# Editing a nanobody against a ribonuclease P protein

The target is the protein component of ribonuclease P from Floricoccus, part of the enzyme that trims the 5′ leader from precursor tRNA. Its site is a patch of β-sheet flanked by helices and loops, with hydrophobic and aromatic side chains alongside several positive charges.

Target sequence: MKKSYRIKSSQDFQRILGKKDTFANRKFVIYKDEASEKHYRVGISVGKKIGNAVTRNRVKRLVRHSLMEFSPNIENFDFLVIVRVGVEDLDFTEIKKNLKHALKHAEIYRDGDLS

Starting nanobody (VHH): QVQLVESGGGSVQAGGSLRLSCAASGYTDSIDIVAWFRQAPGKGDERVAVINTLIDFPNYADSVKGRFTISQDNAKNTVYLQMNSLKPEDTALYYCASARASMGGLRYDNWGQGTQVTVSS

Predicted structure:
Amino acid sequence: MKKSYRIKSSQDFQRILGKKDTFANRKFVIYKDEASEKHYRVGISVGKKIGNAVTRNRVKRLVRHSLMEFSPNIENFDFLVIVRVGVEDLDFTEIKKNLKHALKHAEIYRDGDLS
Amino acid sequence: QVQLVESGGGSVQAGGSLRLSCAASGYTDSIDIVAWFRQAPGKGDERVAVINTLIDFPNYADSVKGRFTISQDNAKNTVYLQMNSLKPEDTALYYCASARASMGGLRYDNWGQGTQVTVSS
């Protein structure tokens, strides 16, 4: 994923986490704010409750790969993907399915081409 | 389903410190956010500190920034508010609340009863 598509700064996290625009299912919480660029930006956060560093890094990689696959269908927003306990038990297919479901709820993912 | 109990309040001289605790029990996996609120006599509620417990990320009201620190201990299901450089204006009933993100956004679903903090000059 291109560096320009990533949200890493504490200021961006603080801004987006402060919004009431949240969307959640059993495995993911999505925070959304209006785009700061002419393309989407995403931050991925995997907390210490998920497991050790190996587990957290695996989850982060699978979420990142899912977002890369979804990229043509992602609308222009700044958003955070936060994982809930239990995500570590999912395989790649299950992570994609659950993440897509949450992103559709948030109106971030749309089927078909985006303008 | 989630119960919150505050402790650690008391009386202290201006410039002093206190540490408040918010102990959670019940279905604590349903907690995404814990916040500390305060209500001073004759004033409305003020949210002074918030922690996203999933990612351990704090936010503060301007009135307490640099003086108060919110933190958590996952093993004890407890959130702390370290209050330093206390002022008489910090005198209030302090209480914690928890929230879970849902389809309808973020709402504080569980509230503690509070612990009194009194700061004398």
């Amino acid at each position: 994923m291109k560096k320009s598509y990533r949200i890493k700064s504490s200021q961006d996290f603080q801004r987006i986490l402060g919004k009431k625009d949240t969307f959640a299912n059993r495995k993911f919480v999505i925070y959304k704010d209006e785009a700061s660029e002419k393309h989407y930006r995403v931050g991925i956060s995997v907390g210490k409750k998920i497991g050790n560093a190996v587990t957290r890094n695996r989850v982060k990689r699978l979420v990142r790969h899912s977002l890369m696959e979804f990229s043509p269908n992602i609308e222009n927003f700044d958003f955070l993907v936060i994982v809930r306990v239990g995500v570590e038990d999912l395989d790649f297919t299950e992570i994609k399915k659950n993440l897509k479901h949450a992103l559709k709820h948030a109106e971030i993912y749309r089927d078909g081409d985006l303008s | 389903q989630v119960q919150l109990v505050e402790s650690g309040g008391g009386s202290v001289q201006a410039g002093g410190s206190l540490r408040l605790s918010c102990a959670a029990s019940g279905y604590t996996d349903s907690i995404d956010i814990v916040a500390w609120f305060r209500q001073a006599p004759g004033k409305g509620d003020e949210r002074v500190a918030v922690i996203n417990t999933l990612i351990d990320f704090p936010n503060y009201a301007d009135s307490v920034k640099g003086r108060f620190t919110i933190s958590q201990d996952n093993a004890k299901n407890t959130v702390y508010l370290q209050m330093n450089s206390l002022k008489p204006e910090d005198t209030a009933l302090y209480y914690c609340a928890s929230a879970r993100a849902s389809m309808g956004g973020l709402r504080y679903d569980n509230w503690g009863q509070g612990t009194q903090v009194t700061v004398s000059s």

All structures and outcomes here are computed predictions of the interface, with no experiment behind them. Residues are numbered sequentially along each chain, not by an antibody scheme.

In the starting model, the binder's CDR2 loop lays Leu54, Ile55 and Phe57 on a patch that includes target Phe13, Leu17 and Ile82. Binder Asp32 in CDR1 and Ala101 in CDR3 both engage target Arg84. Every edit is to the binder, and each mutant is built from and compared with the current lead, initially the starting design.

## Gly105Leu

What happens when Gly105 in CDR3 becomes leucine? Predicted binding is reduced. The glycine only grazes target Thr22, and the mutant has no reliable pose to inspect. The loop may need glycine's small size or backbone freedom here.

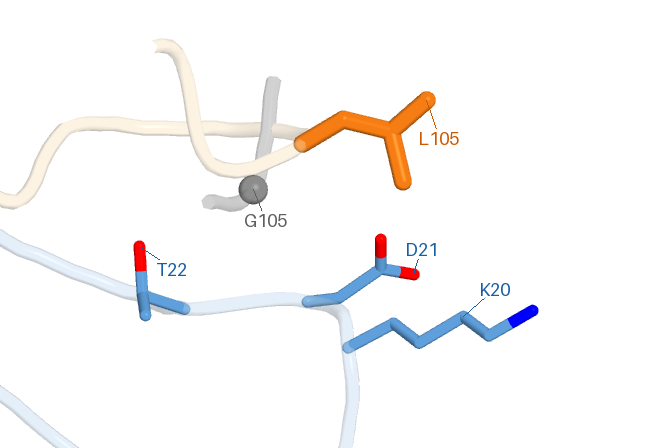
Gly105Leu, with the old residue in gray, the new side chain in orange, and target Lys20, Asp21 and Thr22 in blue. In every panel, a dashed line is a polar contact in that particular model; some don't hold up in repeat predictions, and the text doesn't count them.

## Asp32Ala + Phe57Leu + Gly105Pro

How does one edit in each CDR, Asp32Ala + Phe57Leu + Gly105Pro, fare? It is predicted to be strongly deleterious. The mutant cannot be placed with confidence. It gives up the charge that pairs with target Arg84 and the ring covering target Phe13, Gln14 and Leu17, while proline constrains CDR3. Any of these could contribute.

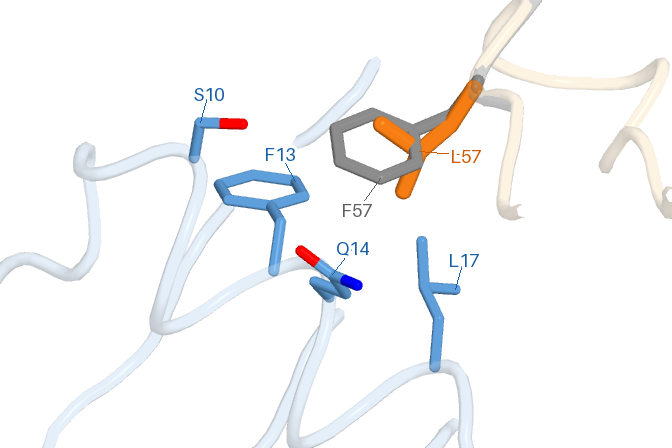
Phe57Leu, laid onto the earlier design's pose, with target Ser10, Phe13, Gln14 and Leu17.

## Asn59Val

What follows from replacing polar Asn59 in CDR2 with valine? Predicted binding is essentially unchanged. A hydrogen bond and packing with target Gln14 give way to packing on target Leu17. Binder Ile55 also loses its contact with Leu17, and framework Asn74 leaves target Lys49. Gains and losses seem to cancel, and the edit is not kept.

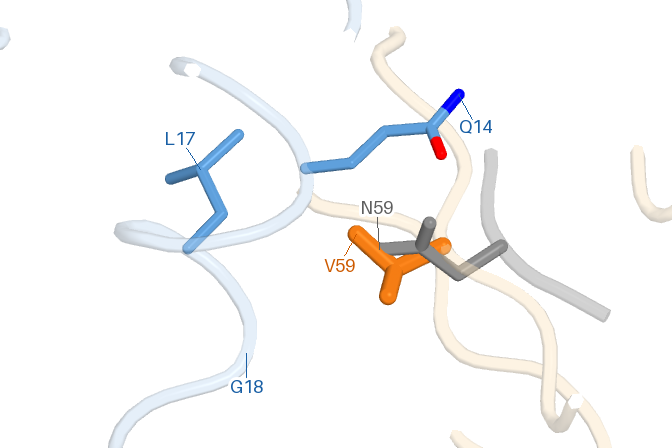
Asn59Val beside target Gln14, Leu17 and Gly18.

## Ile33Thr

What does the smaller, more polar side chain of Ile33Thr do in CDR1? It is predicted to be neutral. Either residue only brushes target Tyr31, so little seems to be at stake. Elsewhere, binder Met103 gains packing on target Phe23, while binder Ala101 loses its backbone hydrogen bond to target Arg84. The current lead stays.

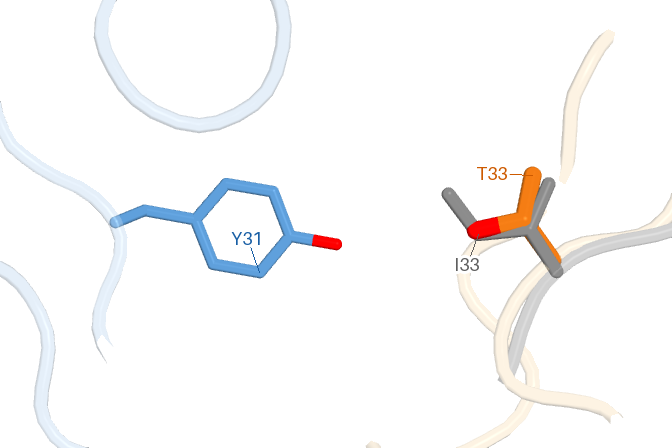
Ile33Thr next to target Tyr31.

## Leu54Tyr + Phe57Ile

How does CDR2 respond when Leu54Tyr + Phe57Ile relocates its aromatic ring? Computed binding goes down. Leu54 rests on target Ile82 in the current lead, and Phe57 spans three residues of a target helix. Tyrosine may be too bulky for the first role or isoleucine too compact for the second, but no dependable pose shows which.

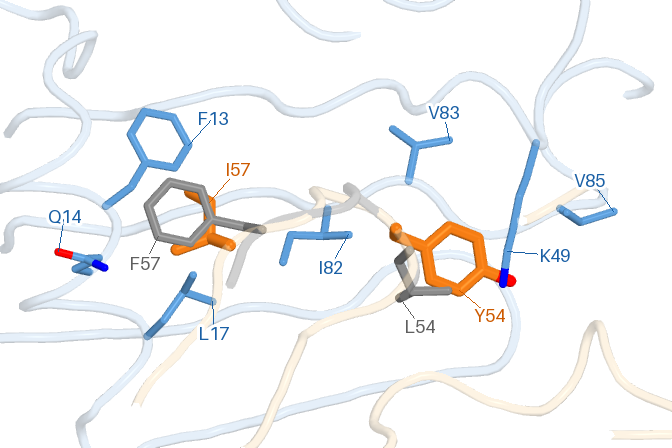
Leu54Tyr + Phe57Ile among target Phe13, Gln14, Leu17 and Ile82.

## Ala101Ile

What if Ala101 in CDR3 grows into isoleucine? This is predicted to destabilize the complex greatly. Alanine hydrogen-bonds to target Arg84 through its backbone, which isoleucine could also do, yet the mutant's placement is uncertain. The contacts leave the loss unexplained.

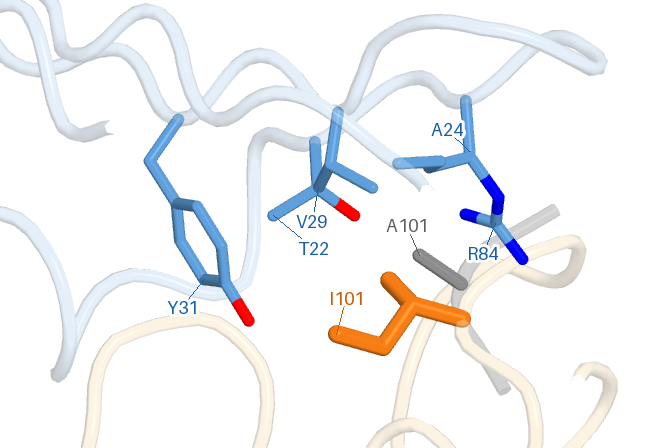
Ala101Ile near target Thr22, Ala24, Val29, Tyr31 and Arg84.

## Ile33Tyr + Thr53Leu + Ser102Lys

What comes of enlarging a residue in each CDR with Ile33Tyr + Thr53Leu + Ser102Lys? Predicted binding is sharply reduced. All three original residues touch the target only lightly, and no convincing pose emerges for the mutant. Added bulk, or a new positive charge facing a basic protein, could be responsible.

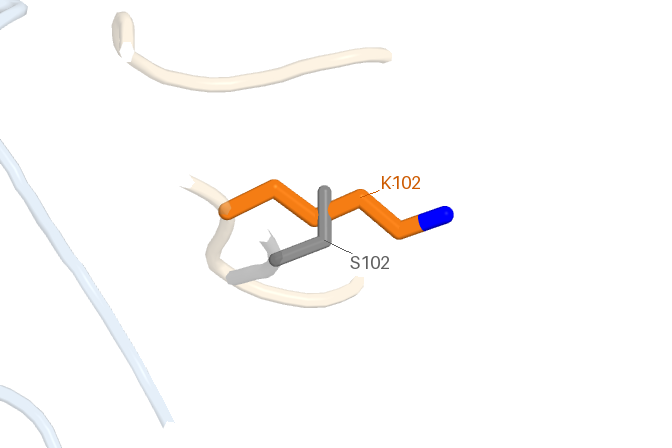
Ser102Lys, with no target residue close enough to be drawn.

## Ala101Phe + Gly105Met

How does CDR3 take two large hydrophobic residues, Ala101Phe + Gly105Met? The pair is predicted to be very damaging. It replaces small residues lying by target Arg84 and Thr22, and leaves the binding mode unresolved. Crowding is plausible and would echo Gly105Leu, though neither edit is tested alone.

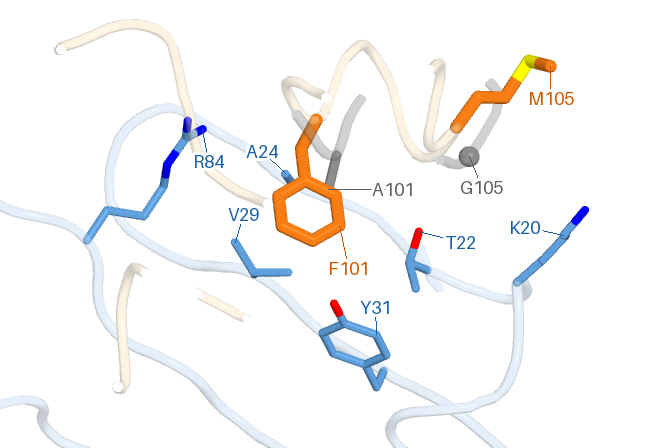
Ala101Phe + Gly105Met with target Lys20, Thr22, Tyr31 and Arg84.

## Thr53Leu + Leu106Pro

What is the effect of Thr53Leu in CDR2 together with Leu106Pro in CDR3? Computed binding drops steeply. Thr53 just reaches target Lys49, and Leu106 skims target Lys20 and Thr22, so little direct contact is at risk. Proline might distort the loop, but there is no trustworthy pose to check.

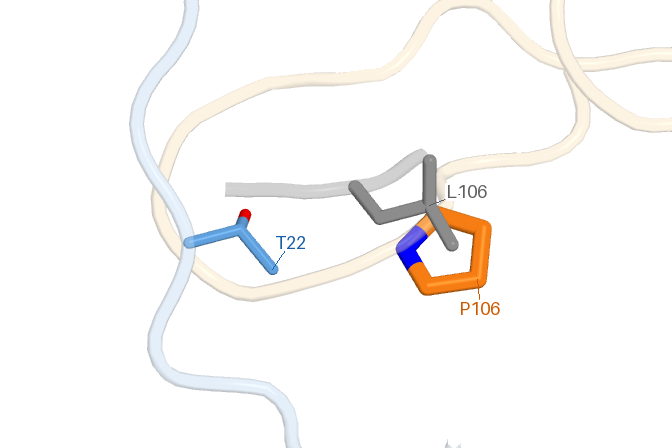
Leu106Pro beside target Thr22.

## Leu54Val

What does shortening a CDR2 side chain by one carbon, Leu54Val, do? It is predicted to be highly deleterious. Leucine packs against target Ile82, whereas the valine mutant finds no well-defined pose. Hydrophobicity alone is evidently not enough: leucine's reach, or its lack of a branch next to the backbone, probably matters.

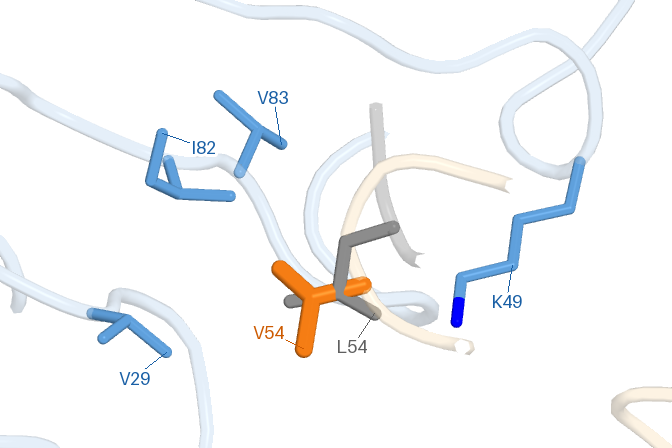
Leu54Val with target Val29, Lys49, Ile82 and Val83.

## Thr53Leu + Leu54Phe

What if two CDR2 neighbors grow, as in Thr53Leu + Leu54Phe? Predicted binding is much reduced. The mutant cannot be positioned reliably. A rigid ring may fit poorly where leucine meets target Ile82, although the edit at position 53 prevents a clean attribution.

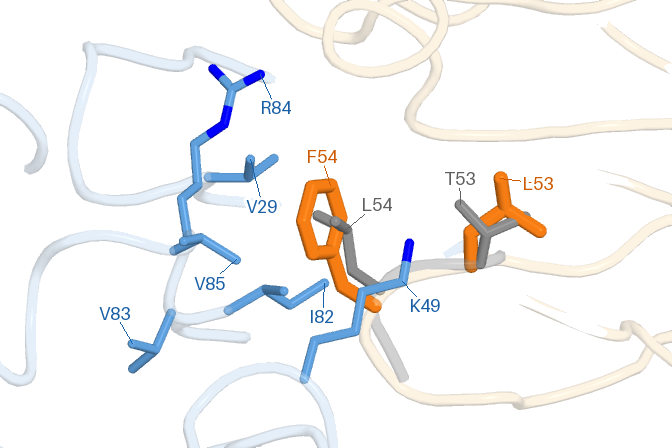
Thr53Leu + Leu54Phe near target Lys49, Ile82, Arg84 and Val85.

## Leu54Ile + Ile55Tyr

How does Leu54Ile + Ile55Tyr, an isomer swap and a new ring in CDR2, perform? It is predicted to destabilize the complex severely. Ile55 normally nestles among target Phe13, Leu17, Ser45 and Ile82, where tyrosine may lack room. Isoleucine at 54 also shares valine's early branch. Both explanations are tentative, since the mutant's pose is in doubt.

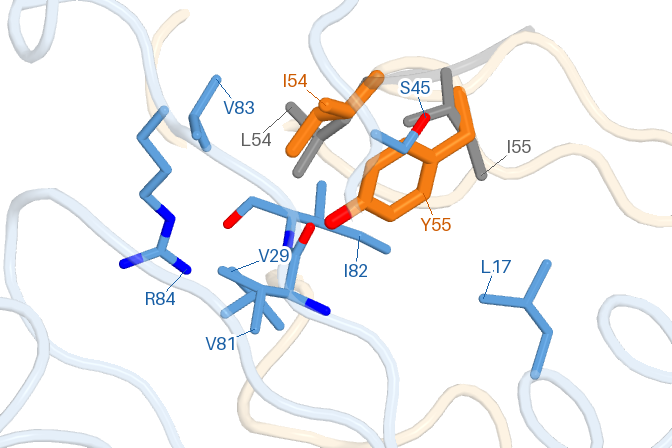
Leu54Ile + Ile55Tyr, laid onto the earlier design's pose, with target Leu17, Ser45, Ile82 and Arg84.

## Asp32Leu + Ile55Met + Asn59Gln

Where does Asp32Leu + Ile55Met + Asn59Gln, spanning CDR1 and CDR2, take the design? Computed binding goes far down. Leucine cannot make aspartate's salt bridge to target Arg84, and the other edits alter residues that meet target Ile82 and Gln14. With three changes and no credible pose, the lost charge is only one suspect.

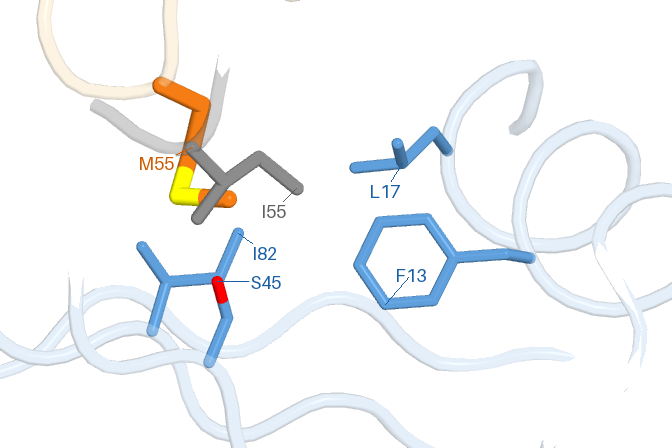
Ile55Met among target Phe13, Leu17, Ser45 and Ile82.

## Asn52Val + Asn59Val

What happens when two CDR2 asparagines turn hydrophobic, Asn52Val + Asn59Val? Predicted binding is greatly improved, and this mutant becomes the current lead. Position 52 trades a hydrogen bond to target Tyr31 for packing on target Leu17. Position 59 gives up its bond to target Gln14 and keeps only glancing contacts.

The surrounding interface adjusts. Binder Ile33 settles on target Tyr31, framework Arg47 hydrogen-bonds to the backbone of target Gly18, and binder Met103 pairs backbone to backbone with target Ala24. Binder Ile55 lets go of target Phe13 and Leu17. Since Asn59Val alone is neutral, the gain points to Asn52Val or to the combination, perhaps because valine suits the nonpolar Leu17 better than an amide does.

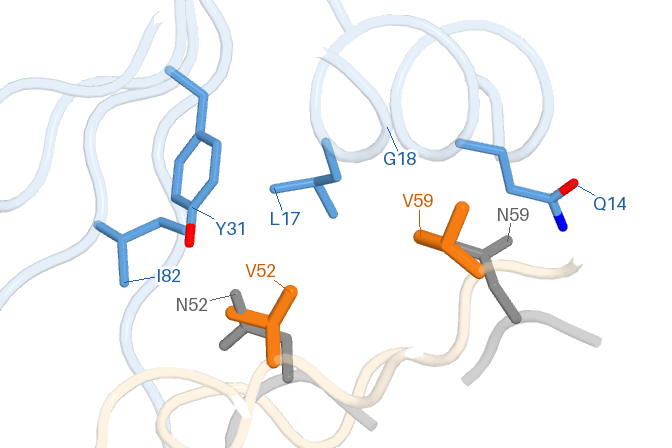
Asn52Val + Asn59Val with target Gln14, Leu17, Gly18, Tyr31 and Ile82.

## Ile33Val + Leu54Phe + Leu106Met

How do hydrophobic swaps in all three CDRs, Ile33Val + Leu54Phe + Leu106Met, turn out? They are predicted to be strongly damaging. Val33 retains only a light touch on target Tyr31, and Phe54 grazes target Gly47 and Val83 instead of packing on Ile82 and Arg84. Met106 gains packing on target Thr22, and the backbone of binder Pro58 bonds to target Gln14, but these apparently cannot compensate.

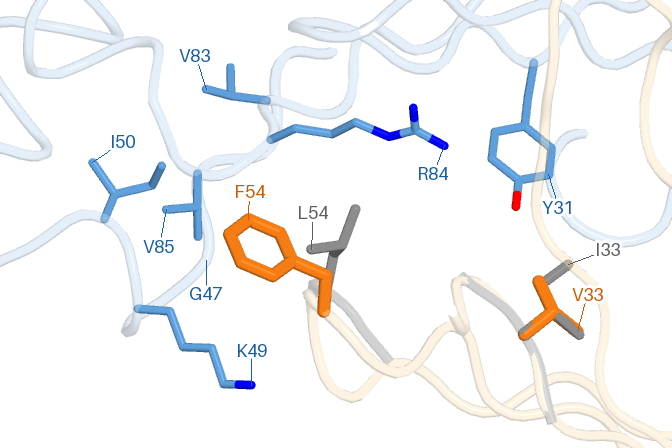
Ile33Val + Leu54Phe with target Tyr31, Gly47, Val83 and Arg84.

## Ala101Ile

What does Ala101Ile do in CDR3 with Val52 and Val59 present? It is predicted to be beneficial and is carried forward. Ile101 keeps the backbone hydrogen bond to target Arg84 and adds packing on target Thr22, Phe23, Ala24, Val29 and Tyr31, a largely nonpolar stretch of sheet. The backbone of binder Met103 gains a bond to target His105, while binder Ile33 eases off Tyr31.

The same edit is strongly unfavorable in the starting design. The valines may seat the nanobody so that isoleucine fits, which shows why a rejected edit can deserve retesting after the interface shifts.

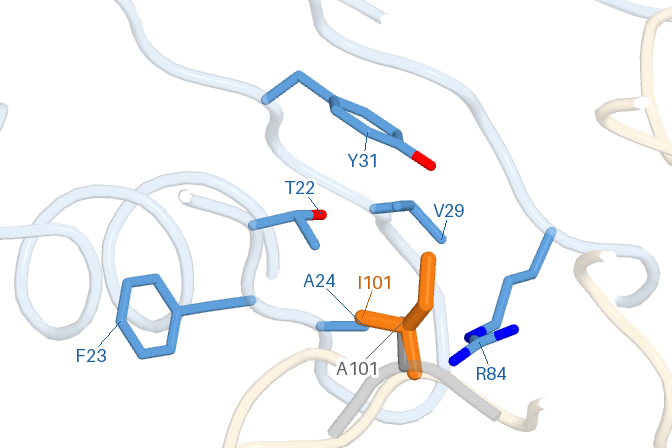
Ala101Ile with target Thr22, Phe23, Ala24, Val29, Tyr31 and Arg84.

## Asp32Pro + Leu54Ile + Ser102Ala

What results from editing each CDR with Asp32Pro + Leu54Ile + Ser102Ala? Computed binding falls a long way. In the current lead, these positions supply the salt bridge to target Arg84, packing on target Ile82 and Arg84, and a backbone bond to target Ala24. Proline removes the charge and may bend CDR1, but the model is too uncertain to show what survives.

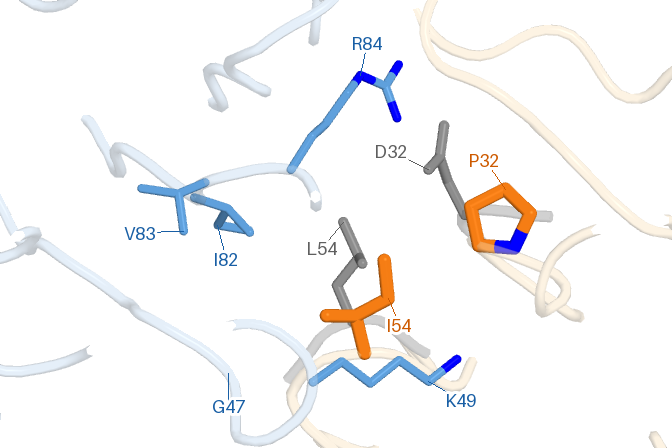
Asp32Pro + Leu54Ile, laid onto the earlier design's pose, with target Gly47, Lys49, Ile82 and Arg84.

## Leu54Ile + Ser102Ala

And how does Leu54Ile + Ser102Ala fare with Asp32 intact? Predicted binding is reduced, though less severely, suggesting that Asp32Pro adds harm of its own. Ala102 preserves the backbone bond to target Ala24, but Ile54 makes only faint contact with target Gly47, Ile82, Val83 and Val85. Binder Met103 also loses its bond to target His105. Looser packing at 54 is a plausible cause, though it is not isolated.

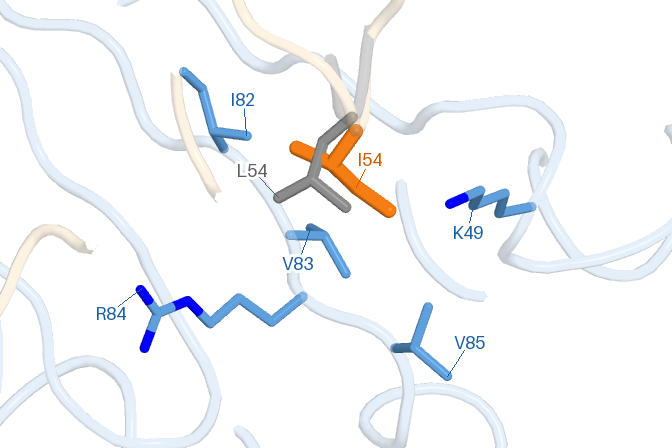
Leu54Ile beside target Lys49, Ile82, Val83, Arg84 and Val85.

## Ile33Thr + Thr53Leu + Gly104Glu

What about Ile33Thr + Thr53Leu + Gly104Glu, which adds a hydroxyl to CDR1, bulk to CDR2 and a charge to CDR3? The combination is predicted to be advantageous and becomes the current lead. Thr33 brushes target Tyr31 as isoleucine does, position 53 still has no lasting contact, and Glu104 just reaches target Phe23, where glycine has no steady partner.

Nearby, binder Leu54 shifts from target Ile82 to Lys49, and binder Leu106 settles on target Thr22. A negative charge may suit this basic target, but the contacts do not clearly explain the gain, and no single edit can claim it.

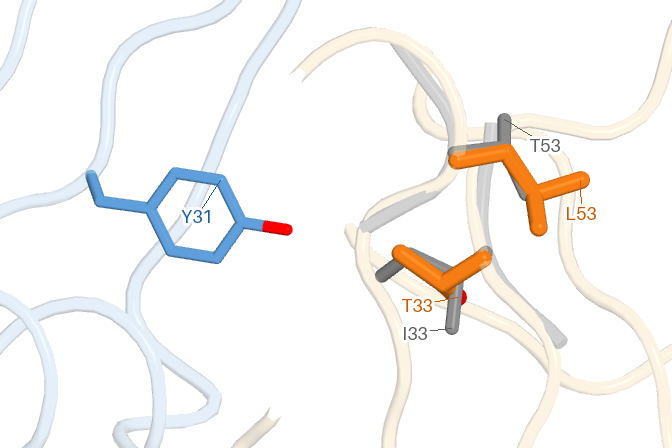
Ile33Thr + Thr53Leu with target Tyr31.

## What the target wants from a binder

The best design carries Ile33Thr + Asn52Val + Thr53Leu + Asn59Val + Ala101Ile + Gly104Glu. Its predicted binding is greatly improved over the start, and its interface is modelled with confidence.

Final sequence: QVQLVESGGGSVQAGGSLRLSCAASGYTDSIDTVAWFRQAPGKGDERVAVIVLLIDFPVYADSVKGRFTISQDNAKNTVYLQMNSLKPEDTALYYCASARISMEGLRYDNWGQGTQVTVSS

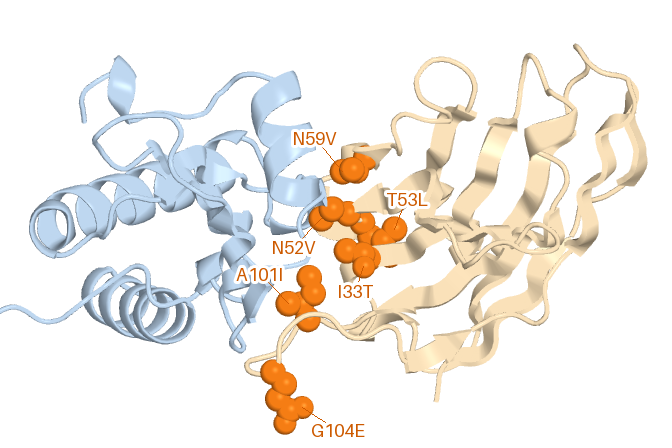
The whole final complex, with the target pale blue, the binder pale orange, and side chains that differ from the start as orange spheres.

The predictions favor hydrophobic cover from CDR2. Binder Val52, Phe57 and Val59 gather on target Leu17, with the ring also spanning target Phe13 and Gln14, while binder Ile55 lies on target Ser45 and Ile82. Leucine is preferred at binder position 54: every mutant replacing it fares worse, although only valine is tested alone.

Along the target's sheet, they favor isoleucine at binder position 101, provided the CDR2 valines are present. Binder Ser102 and Met103 make backbone hydrogen bonds with target Ala24, and the methionine also packs on target Asn25, His101 and His105. Target Arg84 is held by the backbone of Ile101 and by binder Asp32, whose negative charge appears worth keeping.

The predictions disfavor replacing binder Gly105. They also disfavor every mutant that introduces a proline or an aromatic residue, or alters Asp32, Ile55 or Phe57, although that evidence comes from combined edits. Binder positions 33, 53 and 104 contact the target lightly at most, and together they accept threonine, leucine and glutamate.